Q: What is the target, and how does the starting design sit on it?

The target, a PAS domain-containing protein from an Acidobacteriota bacterium: MADPLPTKDEAIARLEAFQVRLDEAKKLGRAAYDQLFDAAPAGVALHEIDARGRVTRVNARELEILGRRLDELIGKPVWQFSVMKEASERAVEKKLAGGGLRPFVRTLARADEAAITAAFVERYLRNARDEIVGIRTTFMPITGT

The starting minibinder: MSSLEEELEFIKKEYKQLKNIFNAEMKSSDMDSDDREDLIREFLREFKEKIRKFRRRLRRRRR

This is the structural model for those sequences.
Amino acid sequence: MADPLPTKDEAIARLEAFQVRLDEAKKLGRAAYDQLFDAAPAGVALHEIDARGRVTRVNARELEILGRRLDELIGKPVWQFSVMKEASERAVEKKLAGGGLRPFVRTLARADEAAITAAFVERYLRNARDEIVGIRTTFMPITGT
Amino acid sequence: MSSLEEELEFIKKEYKQLKNIFNAEMKSSDMDSDDREDLIREFLREFKEKIRKFRRRLRRRRR
Repeated sequence: MADPLPTKDEAIARLEAFQVRLDEAKKLGRAAYDQLFDAAPAGVALHEIDARGRVTRVNARELEILGRRLDELIGKPVWQFSVMKEASERAVEKKLAGGGLRPFVRTLARADEAAITAAFVERYLRNARDEIVGIRTTFMPITGT
Repeated sequence: MSSLEEELEFIKKEYKQLKNIFNAEMKSSDMDSDDREDLIREFLREFKEKIRKFRRRLRRRRR
């Protein structure tokens, strides 16, 4: 039985709620965070990037959506996986410089070159000095409506 | 199908795909006007490049 893809607004609401769950799990400790990150609910892909925009962590759901292996994503600039790579790179650069995080839409390229349009919600990763050291991204595919 | 008909069909298919991608991303709330201009330029460059590669493939096949 196929479930329809969410609209942009439905996806953003679910992703915002999941980001709150991840924030709460982080307060409990690394083990709780890792368990939620790895087990993420159906439809929620997750990754983290460092301060240079390179992928440092990815869950299994994102690998499934992109049709890629972990070694194809880790260490790579995250914008390599967008159809519009230059626009994605500039957006990531602005965000890492502290320009703020807003829900957004991007189209991702699978390994087989099929396009998947998704909604994205993000959070900054900060060190003990409150400096931005990366971004945690959640996303899920959406309908074109 | 003639090579001209093949090229037209390729152009129509690629335009439809890129237009859908472009429209979805243009609606994103994370873009300012400079970002939108950059997206338009990138869209046009991608479209032109795909057509250029297809035309090269057709020329090689005719030989």

A: The binder has 63 residues, forming two helices joined by a loop, and it finds no convincing position on the target. All structures and binding outcomes here are computational estimates, and none has been measured.

Q: Round 1 tries S28T in the binder's loop and E42P in its second helix. What happens?

A: Neither original residue has a reliable partner. Computed binding goes down, and the binder stays unplaced. Proline may disrupt the helix, though the swaps cannot be separated.

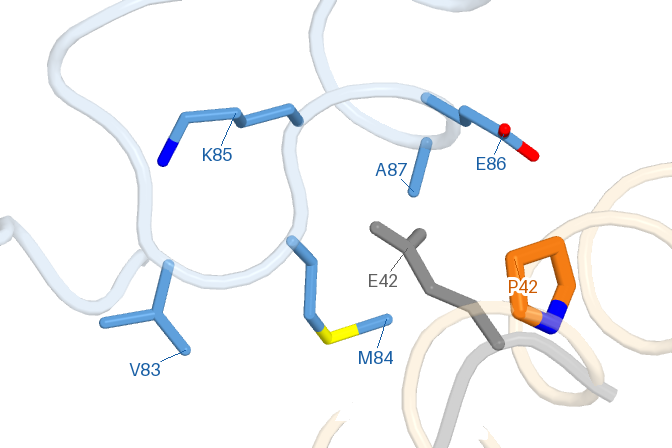
E42P near target V83 to A87, with the old side chain in gray, the new one in orange and target residues in blue. In every panel, a dashed line is a polar contact in that particular model; the text counts only contacts that most of the models share.

Q: What about D38R and E42K in round 2?

A: Two second-helix acids with no established contacts become bases. The predicted effect is negative, and no dependable pose emerges to explain it.

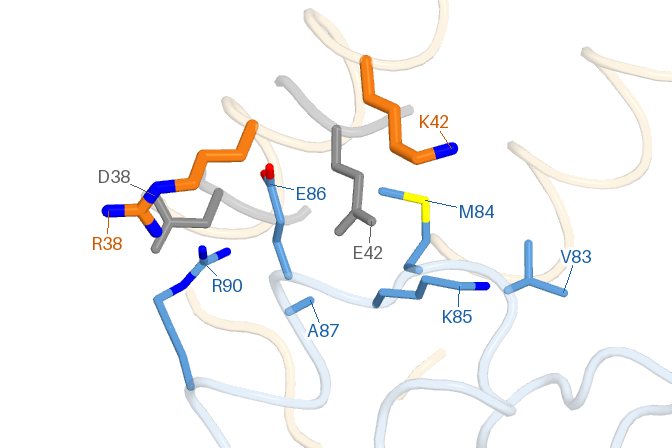
D38R and E42K near target V83 to A87 and R90.

Q: And round 3, D32W with E42Y?

A: Aromatics replace acids in the loop and second helix, again without known partners. Predicted binding is weaker, and the placement remains uncertain.

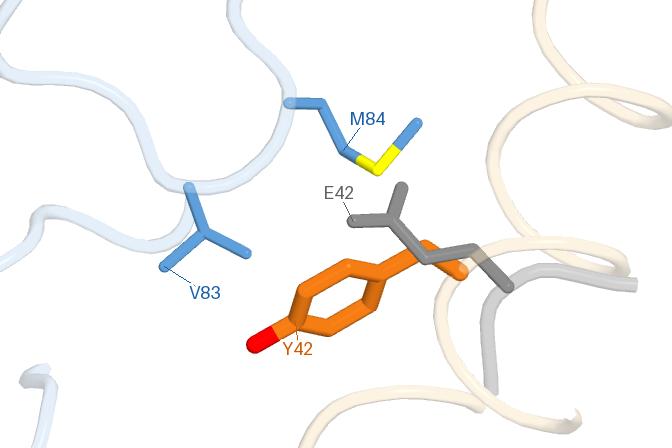
E42Y near target V83 and M84, with the old binder laid onto the new pose.

Q: Round 4 pairs D35I with F43W. How does that go?

A: Both sit in the second helix, without defined contacts. Computed binding is about the same. The added bulk settles no pose, and the starting design remains the baseline.

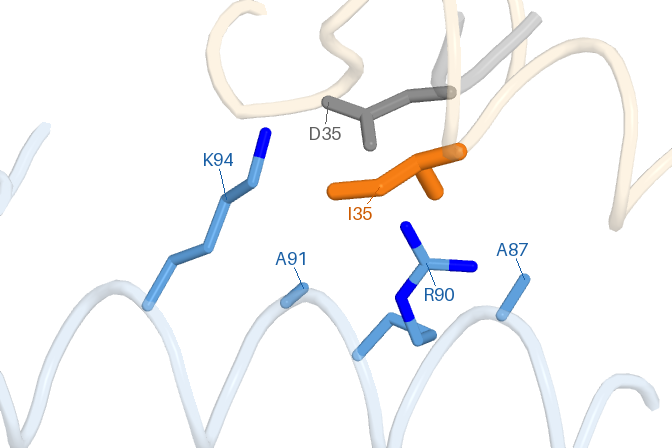
D35I near target A87, R90, A91 and K94.

Q: What do E42D and F43Y do in round 5?

A: They shorten an acid and add a hydroxyl to a ring, neither previously anchored. This design is predicted to bind more tightly and becomes the baseline.

It now has a definite pose. Y43 rests against target M84. D42 nestles against target M84, E86 and A87 and hydrogen-bonds to the backbone of K85, E86 and A87. A target helix begins there, so the short carboxylate probably caps its exposed NH groups, which may outweigh repulsion from E86. Neither swap is tested alone, however.

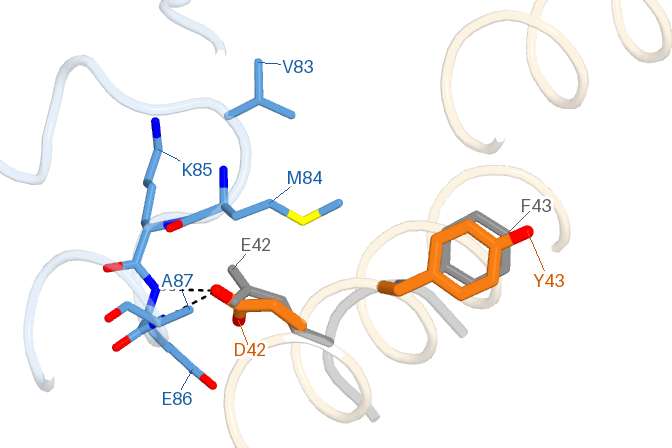
E42D and F43Y beside target V83 to A87.

Q: Round 6 brings A24L and E25A to the first helix. What do the old residues touch?

A: A24 grazes target V105 and T117. E25 lies against target M84 and R106, forming a salt bridge with R106 and a hydrogen bond to the T107 backbone. Computed binding goes down sharply, and the pose becomes unreliable. Alanine cannot supply those polar bonds, and leucine may crowd the strand.

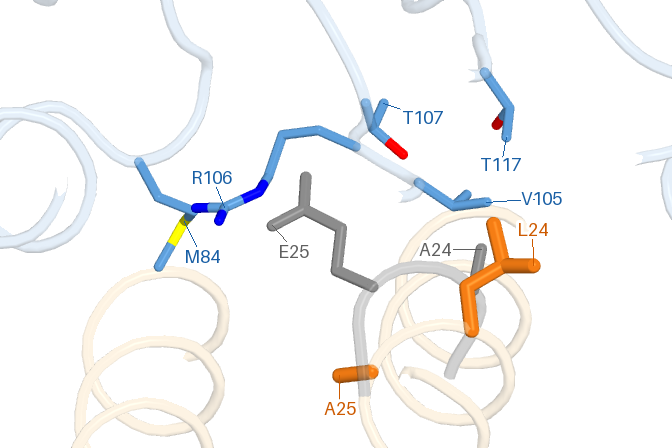
A24L and E25A beside target M84, V105, R106, T107 and T117.

Q: How about I21Y and A24E in round 7?

A: I21 packs against target V83, M84 and T107, while A24 has only its light contacts. The pair is computed to be unfavorable, leaving no clear pose. Tyrosine may fit poorly in the isoleucine's space, or glutamate may suit its largely nonpolar surroundings badly.

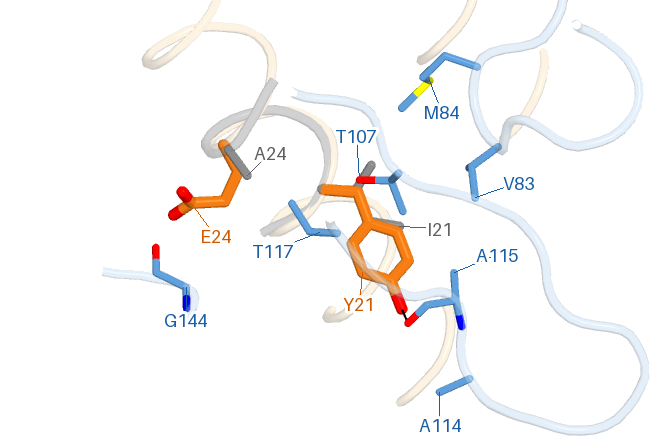
I21Y and A24E with target residues including V83, M84, T107 and T117.

Q: Round 8 tries D42R and Y43K. What follows?

A: D42 holds the target backbone at K85 to A87, and Y43 touches target M84. Predicted binding is much weaker, with no trustworthy placement. Arginine cannot accept hydrogen bonds from backbone NH groups, so losing the cap is a likely contributor.

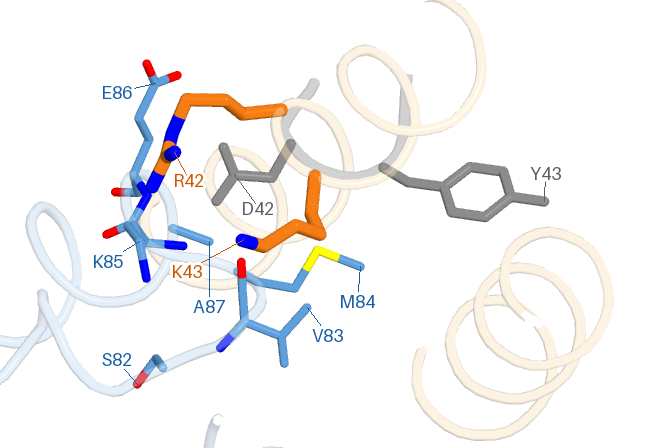
D42R and Y43K near target S82 to A87, laid onto the earlier pose.

Q: And E25D with S29Y in round 9?

A: E25 links target R106 and T107, and S29 in the loop just brushes target K8. The predicted effect is negative, and the pose is no longer secure. Aspartate keeps the charge but may lack the reach, although the bulky tyrosine could also be responsible.

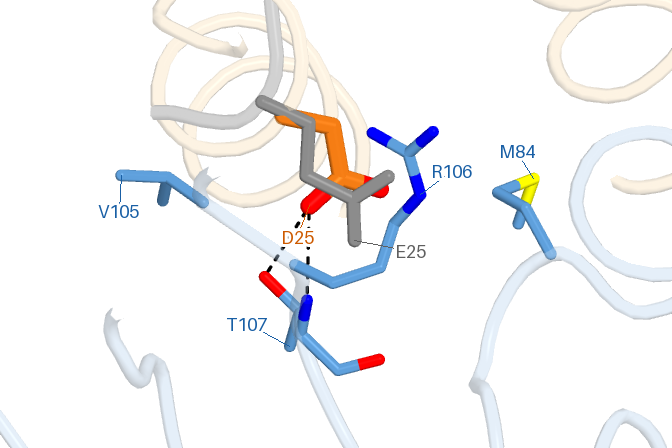
E25D beside target M84 and V105 to T107.

Q: What about round 10, S33E and D35A?

A: Early in the second helix, S33 has no lasting contact, while D35 forms a salt bridge with target K94. Computed binding is essentially unchanged, so the baseline stays. E33 finds no partner, A35 only skims K94, and binder D30 stops packing against target R102. That salt bridge appears dispensable, perhaps because it is exposed to water.

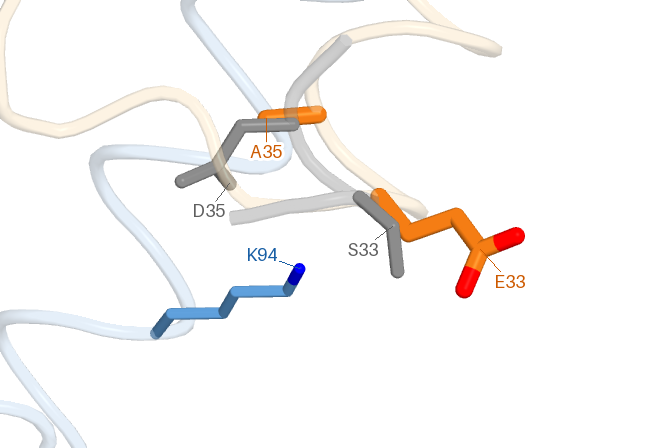
S33E and D35A with target K94.

Q: Round 11 combines Q17V and D42F. How does it fare?

A: Q17, in the first helix, has no regular partner, whereas D42 bonds to the target backbone. The variant is predicted to bind far more weakly and loses its defined position. Phenylalanine cannot cap a helix, and valine may also make the binder's own helix less stable.

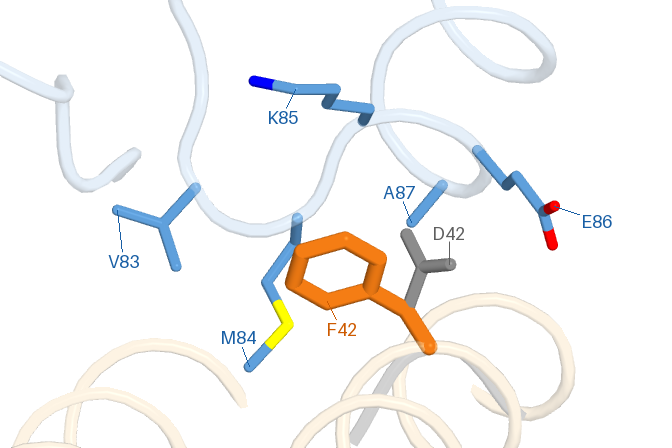
D42F near target V83 to A87, laid onto the earlier pose.

Q: What do I21V and R45E do in round 12?

A: I21 sits against target V83, M84 and T107, and R45 in the second helix forms a salt bridge with target E86. Computed binding goes down steeply, with no settled pose. Valine may underfill the contact, while glutamate would turn attraction to E86 into repulsion.

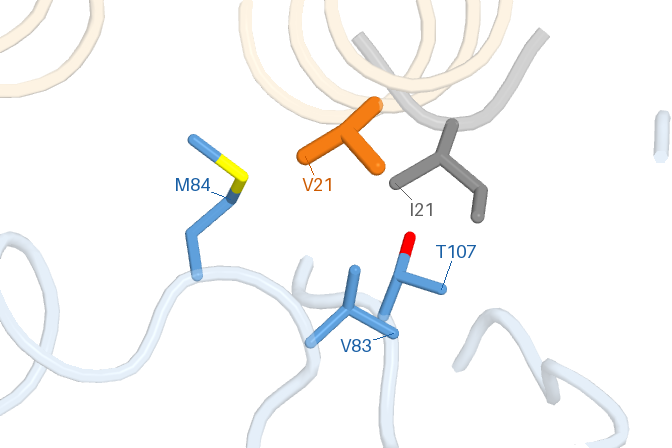
I21V beside target V83, M84 and T107.

Q: And Q17L with E25L in round 13?

A: Q17 makes no consistent contact, and E25 bonds to target R106 and T107. The predicted effect is strongly negative, and the placement becomes doubtful. Leucine offers packing but no polar bonds. Together with the alanine and aspartate variants, this suggests that position 25 needs both charge and length, though each came with another swap.

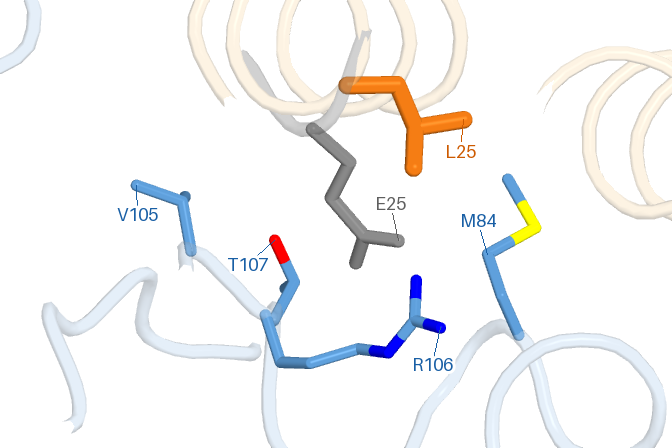
E25L near target M84 and V105 to T107, laid onto the earlier pose.

Q: Round 14 pairs M31Y with D35A. What happens?

A: M31, in the loop, has no stable target contact, and D35 pairs with target K94. Predicted binding is much stronger, and both swaps enter the baseline.

Y31 packs against target A87, A91 and R106 and hydrogen-bonds to R106, while A35 rests on target R90. Elsewhere in the loop, S28 gains a hydrogen bond to target R106, S29 one to the target P103 backbone, and D30 a salt bridge with target K95. Binder D30 gives up packing on R102, D42 its packing on A87, and R45 its salt bridge with E86.

The ring plausibly wedges between the target's helix and strand, steadying the loop. Round 10 included D35A with little net change, which points toward the tyrosine without isolating it.

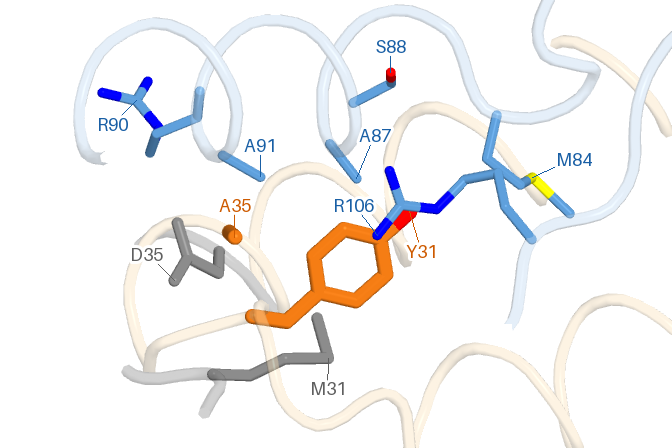
M31Y and D35A near target A87, R90, A91 and R106, with the old binder laid onto the new pose.

Q: How about F22I and R41A in round 15?

A: F22, in the first helix, lightly touches target M84, and R41, in the second, grazes target E86. The pair is computed to be very unfavorable, and no reliable pose remains. Such faint contacts do not explain this. F22 might support the binder's fold, or R41 might offset nearby negative charge.

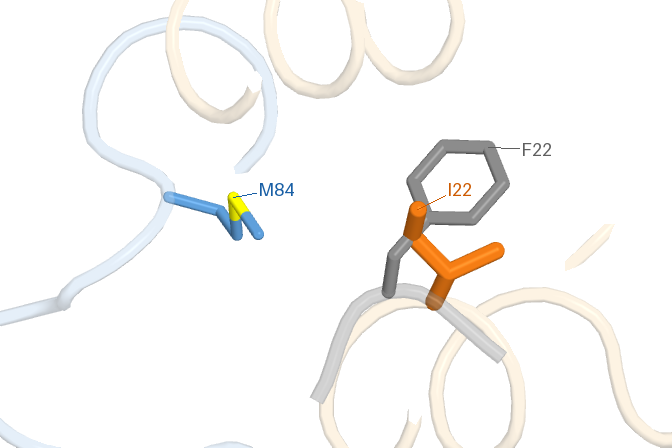
F22I near target M84, laid onto the earlier pose.

Q: What do D38A and R57K do in round 16?

A: D38 packs against target E86 and A87 and forms a salt bridge with R90, but its charge lies close to that of E86. R57, farther along the second helix, has no steady partner. Computed binding goes up, and both swaps are kept.

A38 retains the packing, while K57 finds no partner either. Binder R41 gains a salt bridge with target E86, though it also approaches the positive R90, and A35 loses its packing on R90. Relief of acid-to-acid repulsion is a plausible reason, although the swaps are not separated.

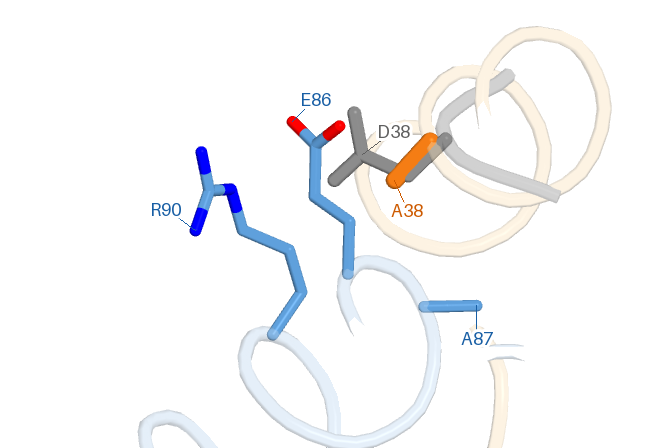
D38A beside target E86, A87 and R90.

Q: Which design comes out best overall?

A: The round 16 design, carrying M31Y, D35A, D38A, E42D, F43Y and R57K. It has a well-defined modelled interface and is predicted to bind far more tightly than the start.

Its sequence: MSSLEEELEFIKKEYKQLKNIFNAEMKSSDYDSDAREALIRDYLREFKEKIRKFRRKLRRRRR

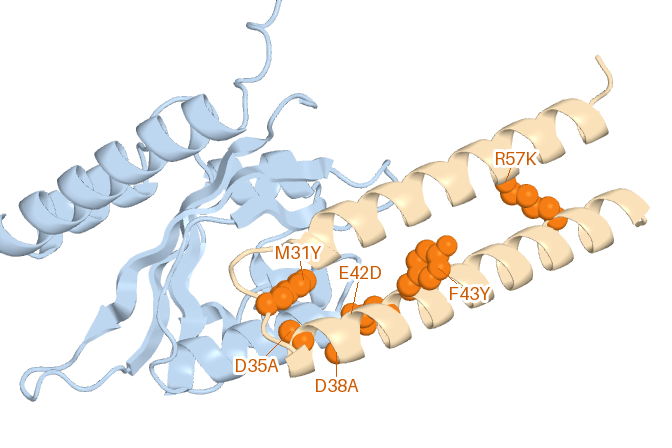
The final complex, with the target in pale blue, the binder in pale orange and side chains that differ from the start as orange spheres.

Q: What does this target want from a binder?

A: The predictions favor covering the target's helix from K85 to K95, its strand from F104 to T107, and the loop residues V83 and M84. They favor a short acid at binder position 42 for the backbone at the helix's start, and a longer one at 25 to lie along R106 and reach the T107 backbone. Binder I21 and L39 supply hydrophobic packing on M84, while E46 rests on V83.

In the binder's loop, they favor tyrosine at 31, between target A87, A91 and R106. Around it, the small polar S28 and S29 bond to target R106 and the P103 backbone, and the acids D30 and D32 pair with target K95, R106 and K94. Near target E86, they favor a small neutral residue at binder 38 and arginine at 41.

Since the swaps all come in pairs, the cautions are inferences. The predictions argue against bulky, basic or proline residues at binder 42, shortening or neutralizing E25, resizing I21, and adding negative side chains beside target E86 unless they gain backbone bonds as D42 does. They also caution against assuming that residues with faint contacts, such as F22 and R41 before round 15, are free to change.